# Reading a nanobody's grip on a VRR-NUC domain, one mutant at a time

The target is a VRR-NUC domain-containing protein from an unclassified member of the Caudoviricetes, the tailed phages, and the binder is a nanobody.

Target sequence: MTPEGKVKKFIDKYMAEHFPEAWKYNPPGGAFGKAGVPDKFFLYKGVLIAIEAKAEDGKPTKLQLRNLQQLKEQGAIAAIVKGENLERMDQIRKAVKELLVKRGVETW

Starting nanobody sequence: DVQLQESGGGSVQAGGSLTLSCTASGLDFSNSIDGWYRQAPGKERELIATIFPDGRIKYKDSVQGRFIITRDNTGDNTKSTVTLQMNRLKPEDTAVYYCNTLDLQRVRITWGQGTRVTVSS

The two are predicted to dock like this:
Amino acid sequence: MTPEGKVKKFIDKYMAEHFPEAWKYNPPGGAFGKAGVPDKFFLYKGVLIAIEAKAEDGKPTKLQLRNLQQLKEQGAIAAIVKGENLERMDQIRKAVKELLVKRGVETW
Amino acid sequence: DVQLQESGGGSVQAGGSLTLSCTASGLDFSNSIDGWYRQAPGKERELIATIFPDGRIKYKDSVQGRFIITRDNTGDNTKSTVTLQMNRLKPEDTAVYYCNTLDLQRVRITWGQGTRVTVSS
């Protein structure tokens, strides 16, 4: 398994533990995928979560960064996770919780 | 670009059926995540049904077996329709229903304006 593949499995395990109700979709990668699309999408209680996985020493492309920023501007939680970074995943989880609270308060 | 038009909402007695439609232009279903959400008064918006680019479908447990999501296009993807057939409706299904698409090629999220469904006991 590649270093990036290990990070993807780490993300899957974390998301299954903390967001068991989330619906996930992993776009096809490599030559068969669309350029710069995030590796993983999770649909959780109306929040779209988009995650680009990178090995510890990996760098996102400019297109990946642009696509993540576009998703953020459209209301998604979009992030890069480099390495098996638990603190980063905890930050993502906190952001999801904060968005759900804000959305719930705004729609009461 | 993708533009969504929702229709088919309205009032119905418990046990009845409604069909919601969401029509998009320019949507490539092999590269989109398409779904229906709903929001009841005082509640969070919830995801109730999704079709993924590979054709896989998921439903929220509370609607499984009663609601059917489908999608269809006219030949060259110039008109694309995402449909939610809602059967055996219950008062707790009362909500504003939204269609949503994520265009993976353009990295674009589009929401419909919402269509109200009221189920009276």

Every structure and every outcome described here is computed, not measured at the bench. Residues are numbered sequentially along each chain.

## CDR3 against the target's helices

Q: Is the N31E/Q105R/V107M mutant, changed once in CDR1 and twice in CDR3, a weaker or stronger partner for the target?

A: Stronger, according to the prediction, so all three mutations are carried forward. The binder's Val107 packs on the target's Asn67 and Leu71. Met107 keeps both and adds Val37, Pro38 and Gln70, while its backbone bonds to Gln70 as well as Gln74. The likely reason is that methionine's longer nonpolar side chain covers more surface. Residues 31 and 105 show no steady target contact after the change, so their share is unclear.

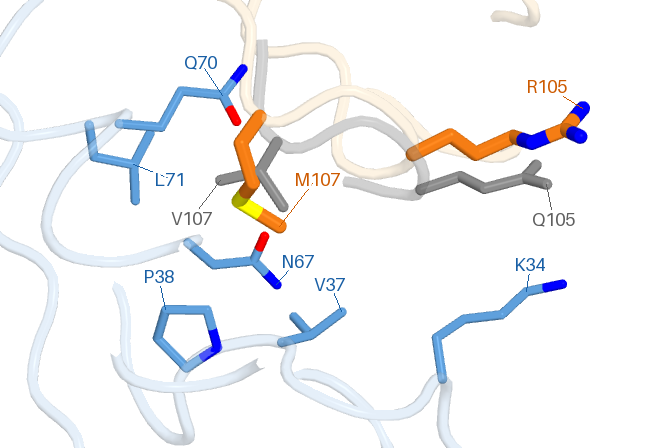
Binder mutations V107M and Q105R, with the old side chains in gray, the new ones in orange and target residues including Val37, Pro38, Asn67, Gln70 and Leu71 in blue. Dashes in these pictures mark polar contacts in a single prediction; the text goes by what most predictions agree on, which may be fewer bonds.

Q: If the R56K/L104F/R106K/M107S mutant were made, would it lose grip on the target?

A: Yes, its grip is predicted to loosen greatly, and the incumbent stays. In CDR3, Ser107 keeps Gln70 and Leu71 but gives up Val37, Pro38 and Asn67, probably because serine is too small and polar to replace methionine's packing. The backbone hydrogen bond from residue 106 to Gln70 also fades. Phe104 does gain Tyr25, Pro27 and Val37 beside Phe41, but that doesn't rescue the mutant. In CDR2, Lys56 loses the slight contact Arg56 had with Lys24 and Tyr25.

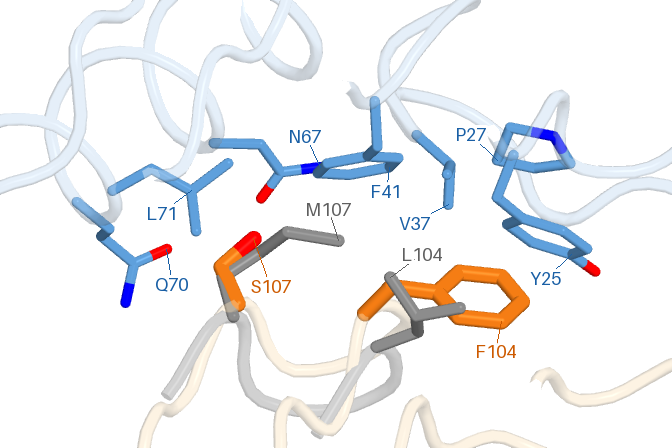
Binder mutations M107S and L104F near the target's Tyr25, Phe41, Asn67, Gln70 and Leu71.

Q: Does K58T/L102S/R106H reduce the binder's affinity for the target?

A: Yes, the model expects a large reduction, and the incumbent stays. In CDR2, Lys58 packs on the target's Trp23, and Thr58 has no steady contact. In CDR3, Leu102 packs on Phe41 and Leu48, and Ser102 touches neither, plausibly because a small polar side chain offers little to a nonpolar patch. His106 trades the backbone bond to Gln70 for a side-chain hydrogen bond to the backbone of Phe32. The whole pose shifts too, so no single mutation can be blamed.

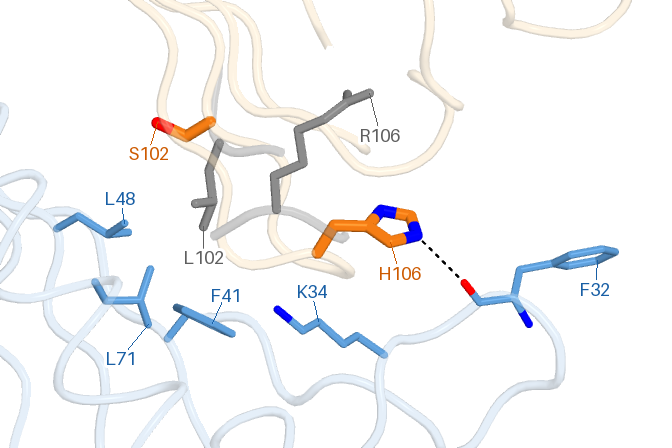
Binder mutations R106H and L102S near the target's Phe32, Phe41, Leu48 and Leu71.

Q: Does F52M/M107H/R108H bring about stronger binding than that of the incumbent?

A: No, predicted binding weakens severely, and the incumbent stays. In the incumbent, CDR2's Phe52 packs on the target's Tyr25, Met107 fills its site against the helices, and Arg108 only grazes Gln74. The mutant can't be placed reliably on the target, so its new contacts can't be read. One plausible factor is that histidine, being more polar, is a poor stand-in for methionine in nonpolar surroundings.

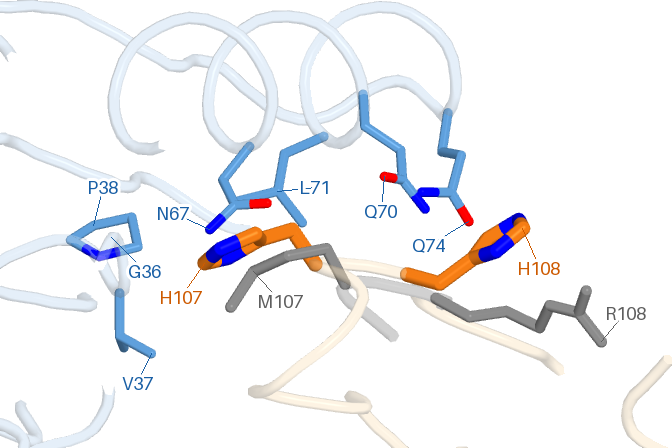
Binder mutations M107H and R108H, laid onto the earlier design's pose, near the target's Val37, Pro38, Asn67, Gln70, Leu71 and Gln74.

## The strand surface and the edge of CDR2

Q: Is the Y59T/L102M/L104Y mutant a weaker or stronger partner for the target?

A: Weaker, by a plain margin in the prediction, so the incumbent stays. The contacts don't explain why. CDR3's Met102 packs on Phe41 and Leu48 just as Leu102 does. Tyr104 keeps Phe41 and gains Pro27, Val37 and Tyr25, the last with a hydrogen bond. In CDR2, residue 59 makes only marginal contact with Trp23 before and after. More visible contacts, then, don't guarantee a better prediction.

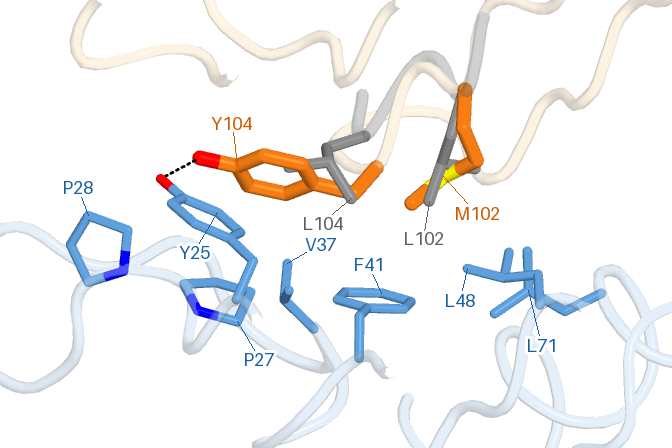
Binder mutations L104Y and L102M near the target's Tyr25, Pro27, Val37, Phe41 and Leu48.

Q: If the R56L/K58Q/R106L mutant were made, would it lose grip on the target?

A: Yes, its grip is predicted to loosen, though not drastically, and the incumbent stays. Again the contacts give no clear cause. Gln58 still packs on Trp23, and residue 106 still bonds to Gln70 through its backbone. Leu56 loses only Arg56's faint touch on Lys24 and Tyr25. The binder's Glu31 even gains a salt bridge with the target's Lys34.

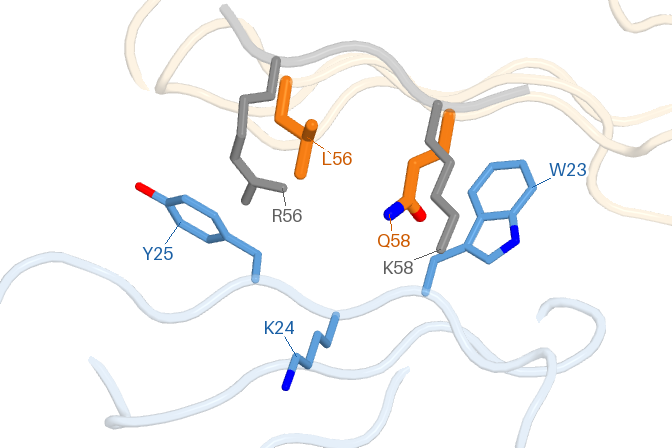
Binder mutations K58Q and R56L near the target's Trp23, Lys24 and Tyr25.

Q: Does R56T/R106K/R108K reduce the binder's affinity for the target?

A: No, the model expects it to raise it, and all three mutations are carried forward. In CDR2, Thr56 has no steady contact, but its neighbor Asp54 now packs on Tyr25. In CDR3, Lys106 keeps the backbone bond to Gln70, and Lys108 still just brushes Gln74. Ile33 gives up Tyr25, and Ile109 gives up Leu48. Both CDR3 changes keep a positive charge, which may be why they're tolerated, but the contacts don't show where the gain comes from.

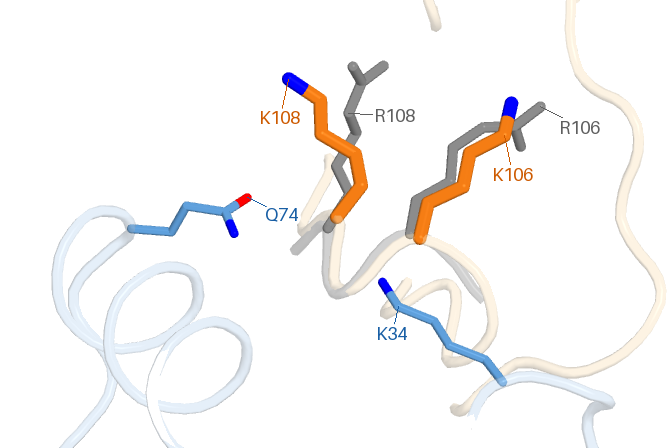
Binder mutations R106K and R108K near the target's Lys34 and Gln74.

## CDR2 over Trp23 and Tyr25

Q: Does F52Y/P53G/Y59F/R105F bring about stronger binding than that of the incumbent?

A: No, binding is predicted to weaken severely, and the incumbent stays. In the incumbent, Phe52 packs on the target's Trp23, Tyr25 and Leu43, and Pro53 packs on Tyr25. Tyr59 and CDR3's Arg105 make only light contact. The mutant has no trustworthy placement, so its contacts are unknown. Glycine has no side chain with which to replace proline's packing, which may contribute.

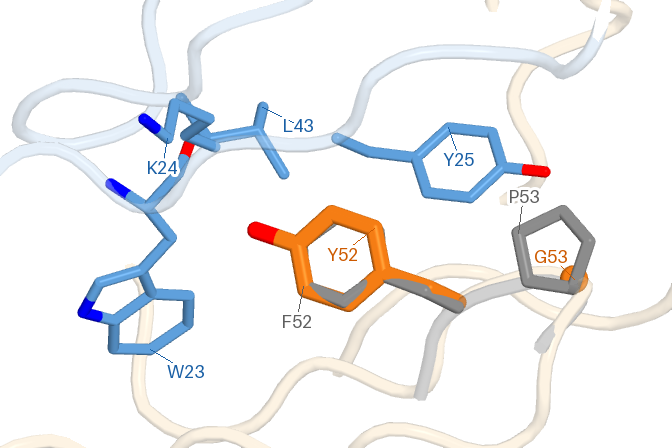
Binder mutations F52Y and P53G, laid onto the earlier design's pose, near the target's Trp23, Lys24, Tyr25 and Leu43.

Q: Is the T50L/P53L/D54E mutant, changed only in CDR2, a weaker or stronger partner for the target?

A: Much weaker, by prediction, and the incumbent stays. Leu50 packs on Trp23 and Leu43 exactly as Thr50 does. Leu53 leaves Tyr25 for Pro28, while Glu54 swaps packing on Tyr25 for a hydrogen bond to it. Nearby, Phe52 loses Leu43. Proline's rigid ring may suit the spot beside Tyr25 better than flexible leucine, but other contacts are gained, and the contacts don't account for so large a drop.

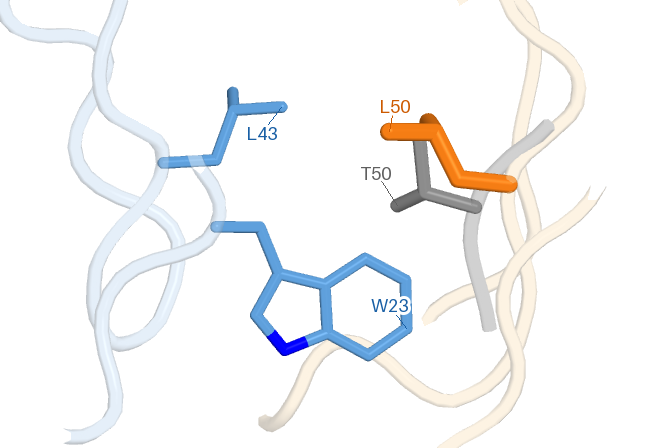
Binder mutation T50L near the target's Trp23 and Leu43.

Q: If the I33F/F52Y/K58F mutant were made, would it lose grip on the target?

A: Yes, a large loss is predicted, and the incumbent stays. CDR1's Ile33 packs on the target's Phe41, Phe52 sits against Trp23, Tyr25 and Leu43, and Lys58 packs on Trp23. With all three changed, the model finds no dependable pose. The larger side chains may crowd an already filled surface, but without a pose that remains a guess.

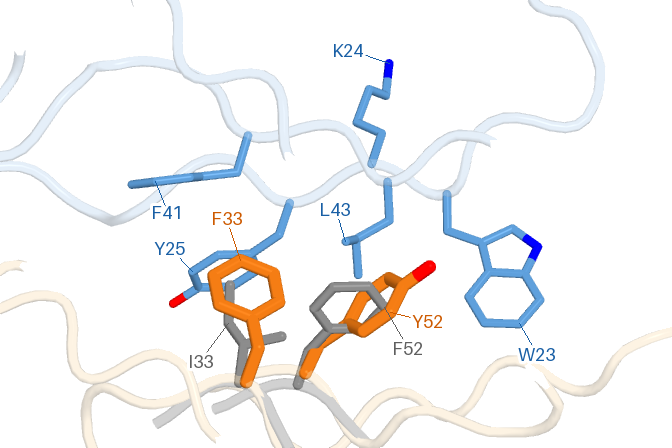
Binder mutations F52Y and I33F, laid onto the earlier design's pose, near the target's Trp23, Tyr25, Phe41 and Leu43.

## CDR1 and the Phe32 side

Q: Does D28I/F29L/D34V/L102V reduce the binder's affinity for the target?

A: No, it is predicted to raise it, and all four mutations are carried forward. The three CDR1 positions have no steady target contact before or after, so any effect they have must be indirect. In CDR3, Val102 packs on Leu48 where Leu102 packed on Phe41, and Leu104 gains Tyr25. Valine stays nonpolar, which probably suits this site, but the gain can't be assigned to any one mutation.

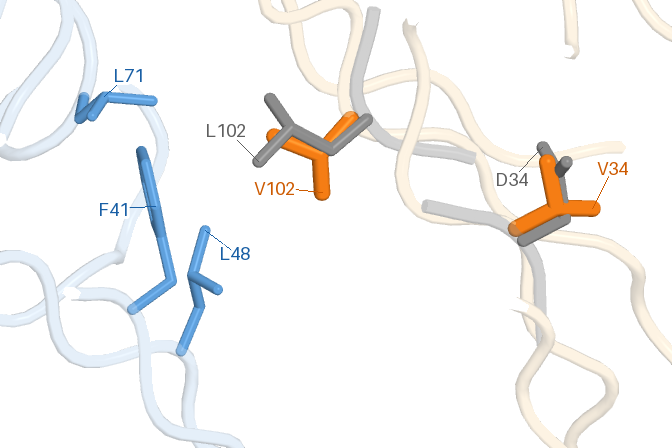
Binder mutations L102V and D34V near the target's Phe41, Leu48 and Leu71.

Q: Does S30F/P53L/Y59Q/R105V bring about stronger binding than that of the incumbent?

A: No, predicted binding weakens severely, and the incumbent stays. Here Arg105 packs on the target's Phe32, hydrogen-bonds to that residue's backbone through its side chain, and bonds to Lys34 through its own backbone. Pro53 packs on Tyr25 and Phe32, while Ser30 and Tyr59 are peripheral. The mutant has no reliable pose. Valine can't make arginine's side-chain hydrogen bond, a likely part of the cost.

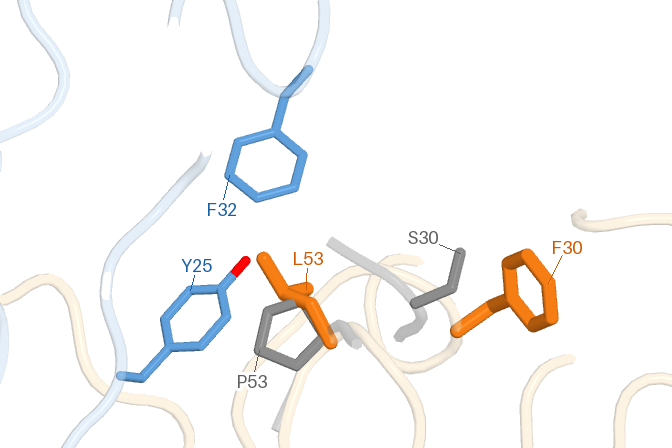
Binder mutations P53L and S30F, laid onto the earlier design's pose, near the target's Tyr25 and Phe32.

## CDR2 and CDR3 together

Q: Is the F52D/P53L/K58R/L104F mutant a weaker or stronger partner for the target?

A: Far weaker, the model suggests, and the incumbent stays. Asp52 keeps Tyr25 but loses Trp23 and Leu43, presumably because a small charged side chain can't replace phenylalanine's nonpolar packing. Leu53 keeps only Phe32, and Phe104 gives up Tyr25 and Phe32 for Pro27. Arg58 still packs on Trp23. A new salt bridge between the binder's Glu44 and the target's Lys45 doesn't compensate.

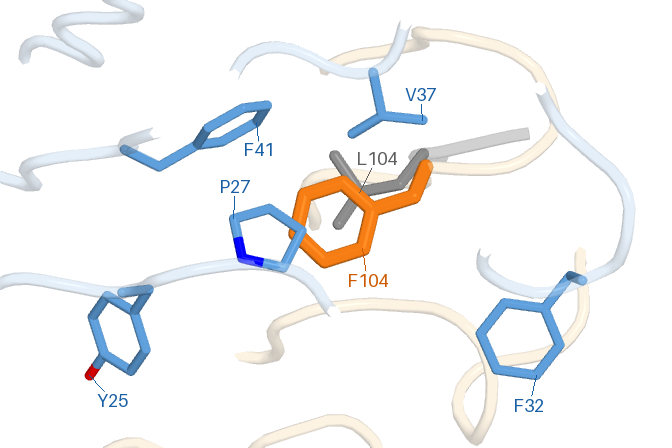
Binder mutation L104F near the target's Tyr25, Pro27, Phe32, Val37 and Phe41.

Q: If the P53L/R105H/K108R/I109Q mutant were made, would it lose grip on the target?

A: Yes, and by a wide margin in the prediction, so the incumbent stays. Leu53 holds both of proline's contacts, and Arg108 packs more firmly on Gln74. His105, however, keeps only the backbone bond to Lys34 and loses Phe32. Gln109 keeps its backbone bond to Gln74 but swaps Leu71 for Leu48. Putting a polar side chain where isoleucine sits among leucines is a plausible penalty.

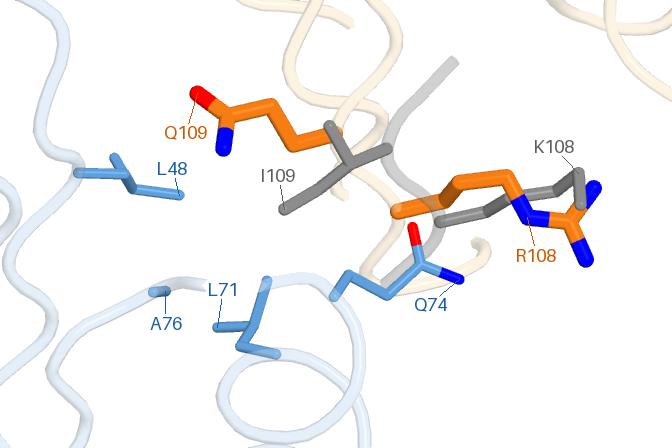
Binder mutations I109Q and K108R near the target's Leu48, Leu71, Gln74 and Ala76.

Q: Does V102F/L104F/R105G/M107S reduce the binder's affinity for the target?

A: Yes, a large reduction is predicted, and the incumbent stays. Both new phenylalanines widen their packing: Phe102 adds Phe41 and Leu71, and Phe104 adds Pro27 and Val37. Against that, Gly105 loses the side-chain bond to Phe32's backbone, and Ser107 keeps only its backbone bond to Gln74. The losses probably reflect how little side chain glycine and serine have to offer.

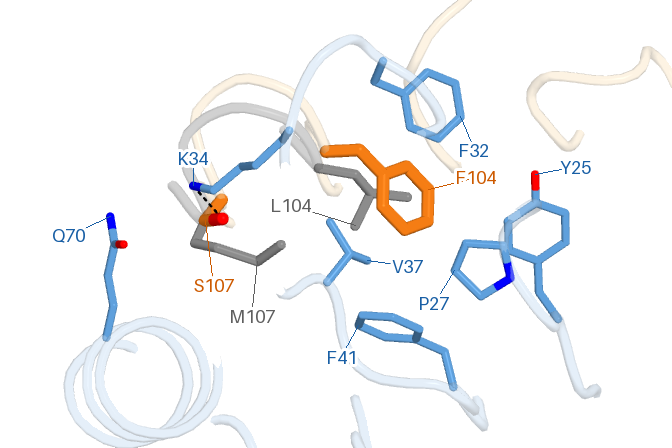
Binder mutations L104F and M107S near the target's Tyr25, Phe32, Val37, Phe41 and Gln70.

Q: Does E31D/P53V/I109M bring about stronger binding than that of the incumbent?

A: No, binding is predicted to weaken greatly, and the incumbent stays. Asp31 barely reaches Phe32, on which Glu31 packs, as might be expected of a shorter side chain. Val53 keeps Phe32 but loses Tyr25. Met109 moves to Leu48 and Gly75, giving up Leu71 and both its packing on and backbone bond to Gln74.

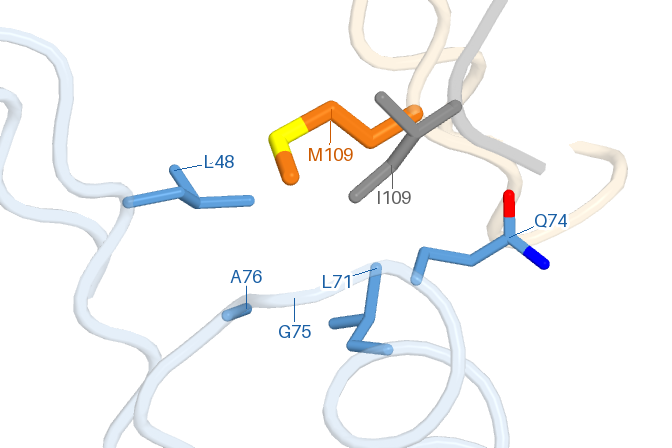
Binder mutation I109M near the target's Leu48, Leu71, Gln74, Gly75 and Ala76.

The overall best is therefore the D28I/F29L/D34V/L102V mutant, which also carries N31E, R56T, Q105R, R106K, V107M and R108K. It is predicted to be far better than the start.

Final nanobody sequence: DVQLQESGGGSVQAGGSLTLSCTASGLILSESIVGWYRQAPGKERELIATIFPDGTIKYKDSVQGRFIITRDNTGDNTKSTVTLQMNRLKPEDTAVYYCNTVDLRKMKITWGQGTRVTVSS

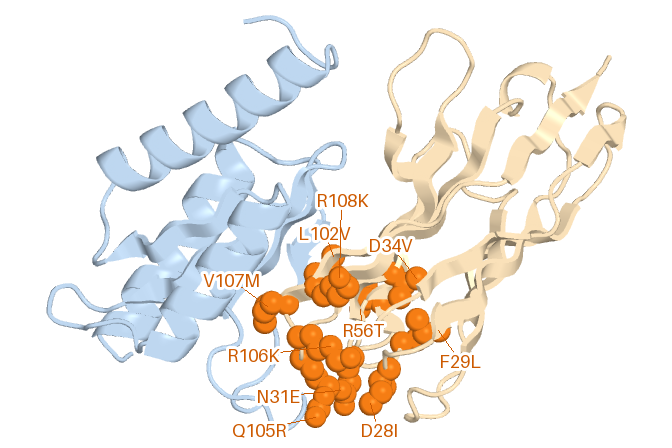
The whole final complex, with the target in pale blue, the binder in pale orange and the side chains that differ from the start as orange spheres.

## What this target wants from a binder

The predictions favor a nonpolar CDR3. Position 107 wants a long nonpolar side chain, and methionine fares better than valine, while mutants with serine or histidine there do badly. Position 109 favors isoleucine over glutamine or methionine. Position 102 accepts leucine or valine, but serine, methionine and phenylalanine all appear in losing mutants. Leucine is the safe choice at 104, since every aromatic replacement tried there comes with a loss, even when it adds contacts. At 105, arginine is favored for its hold on Phe32.

In CDR2, the predictions favor keeping Phe52 against Trp23, Tyr25 and Leu43, and Pro53 beside Tyr25 and Phe32. Lysine at 58 is also best kept, although glutamine and arginine can still pack on Trp23. Position 56 needs no direct contact, and threonine serves well there. In CDR1, Ile33 and Glu31 are worth keeping.

What to avoid is small or polar side chains at the nonpolar contacts, and extra aromatic bulk added just to collect contacts. Every mutant combines several mutations, so these are leanings for each position, not isolated effects.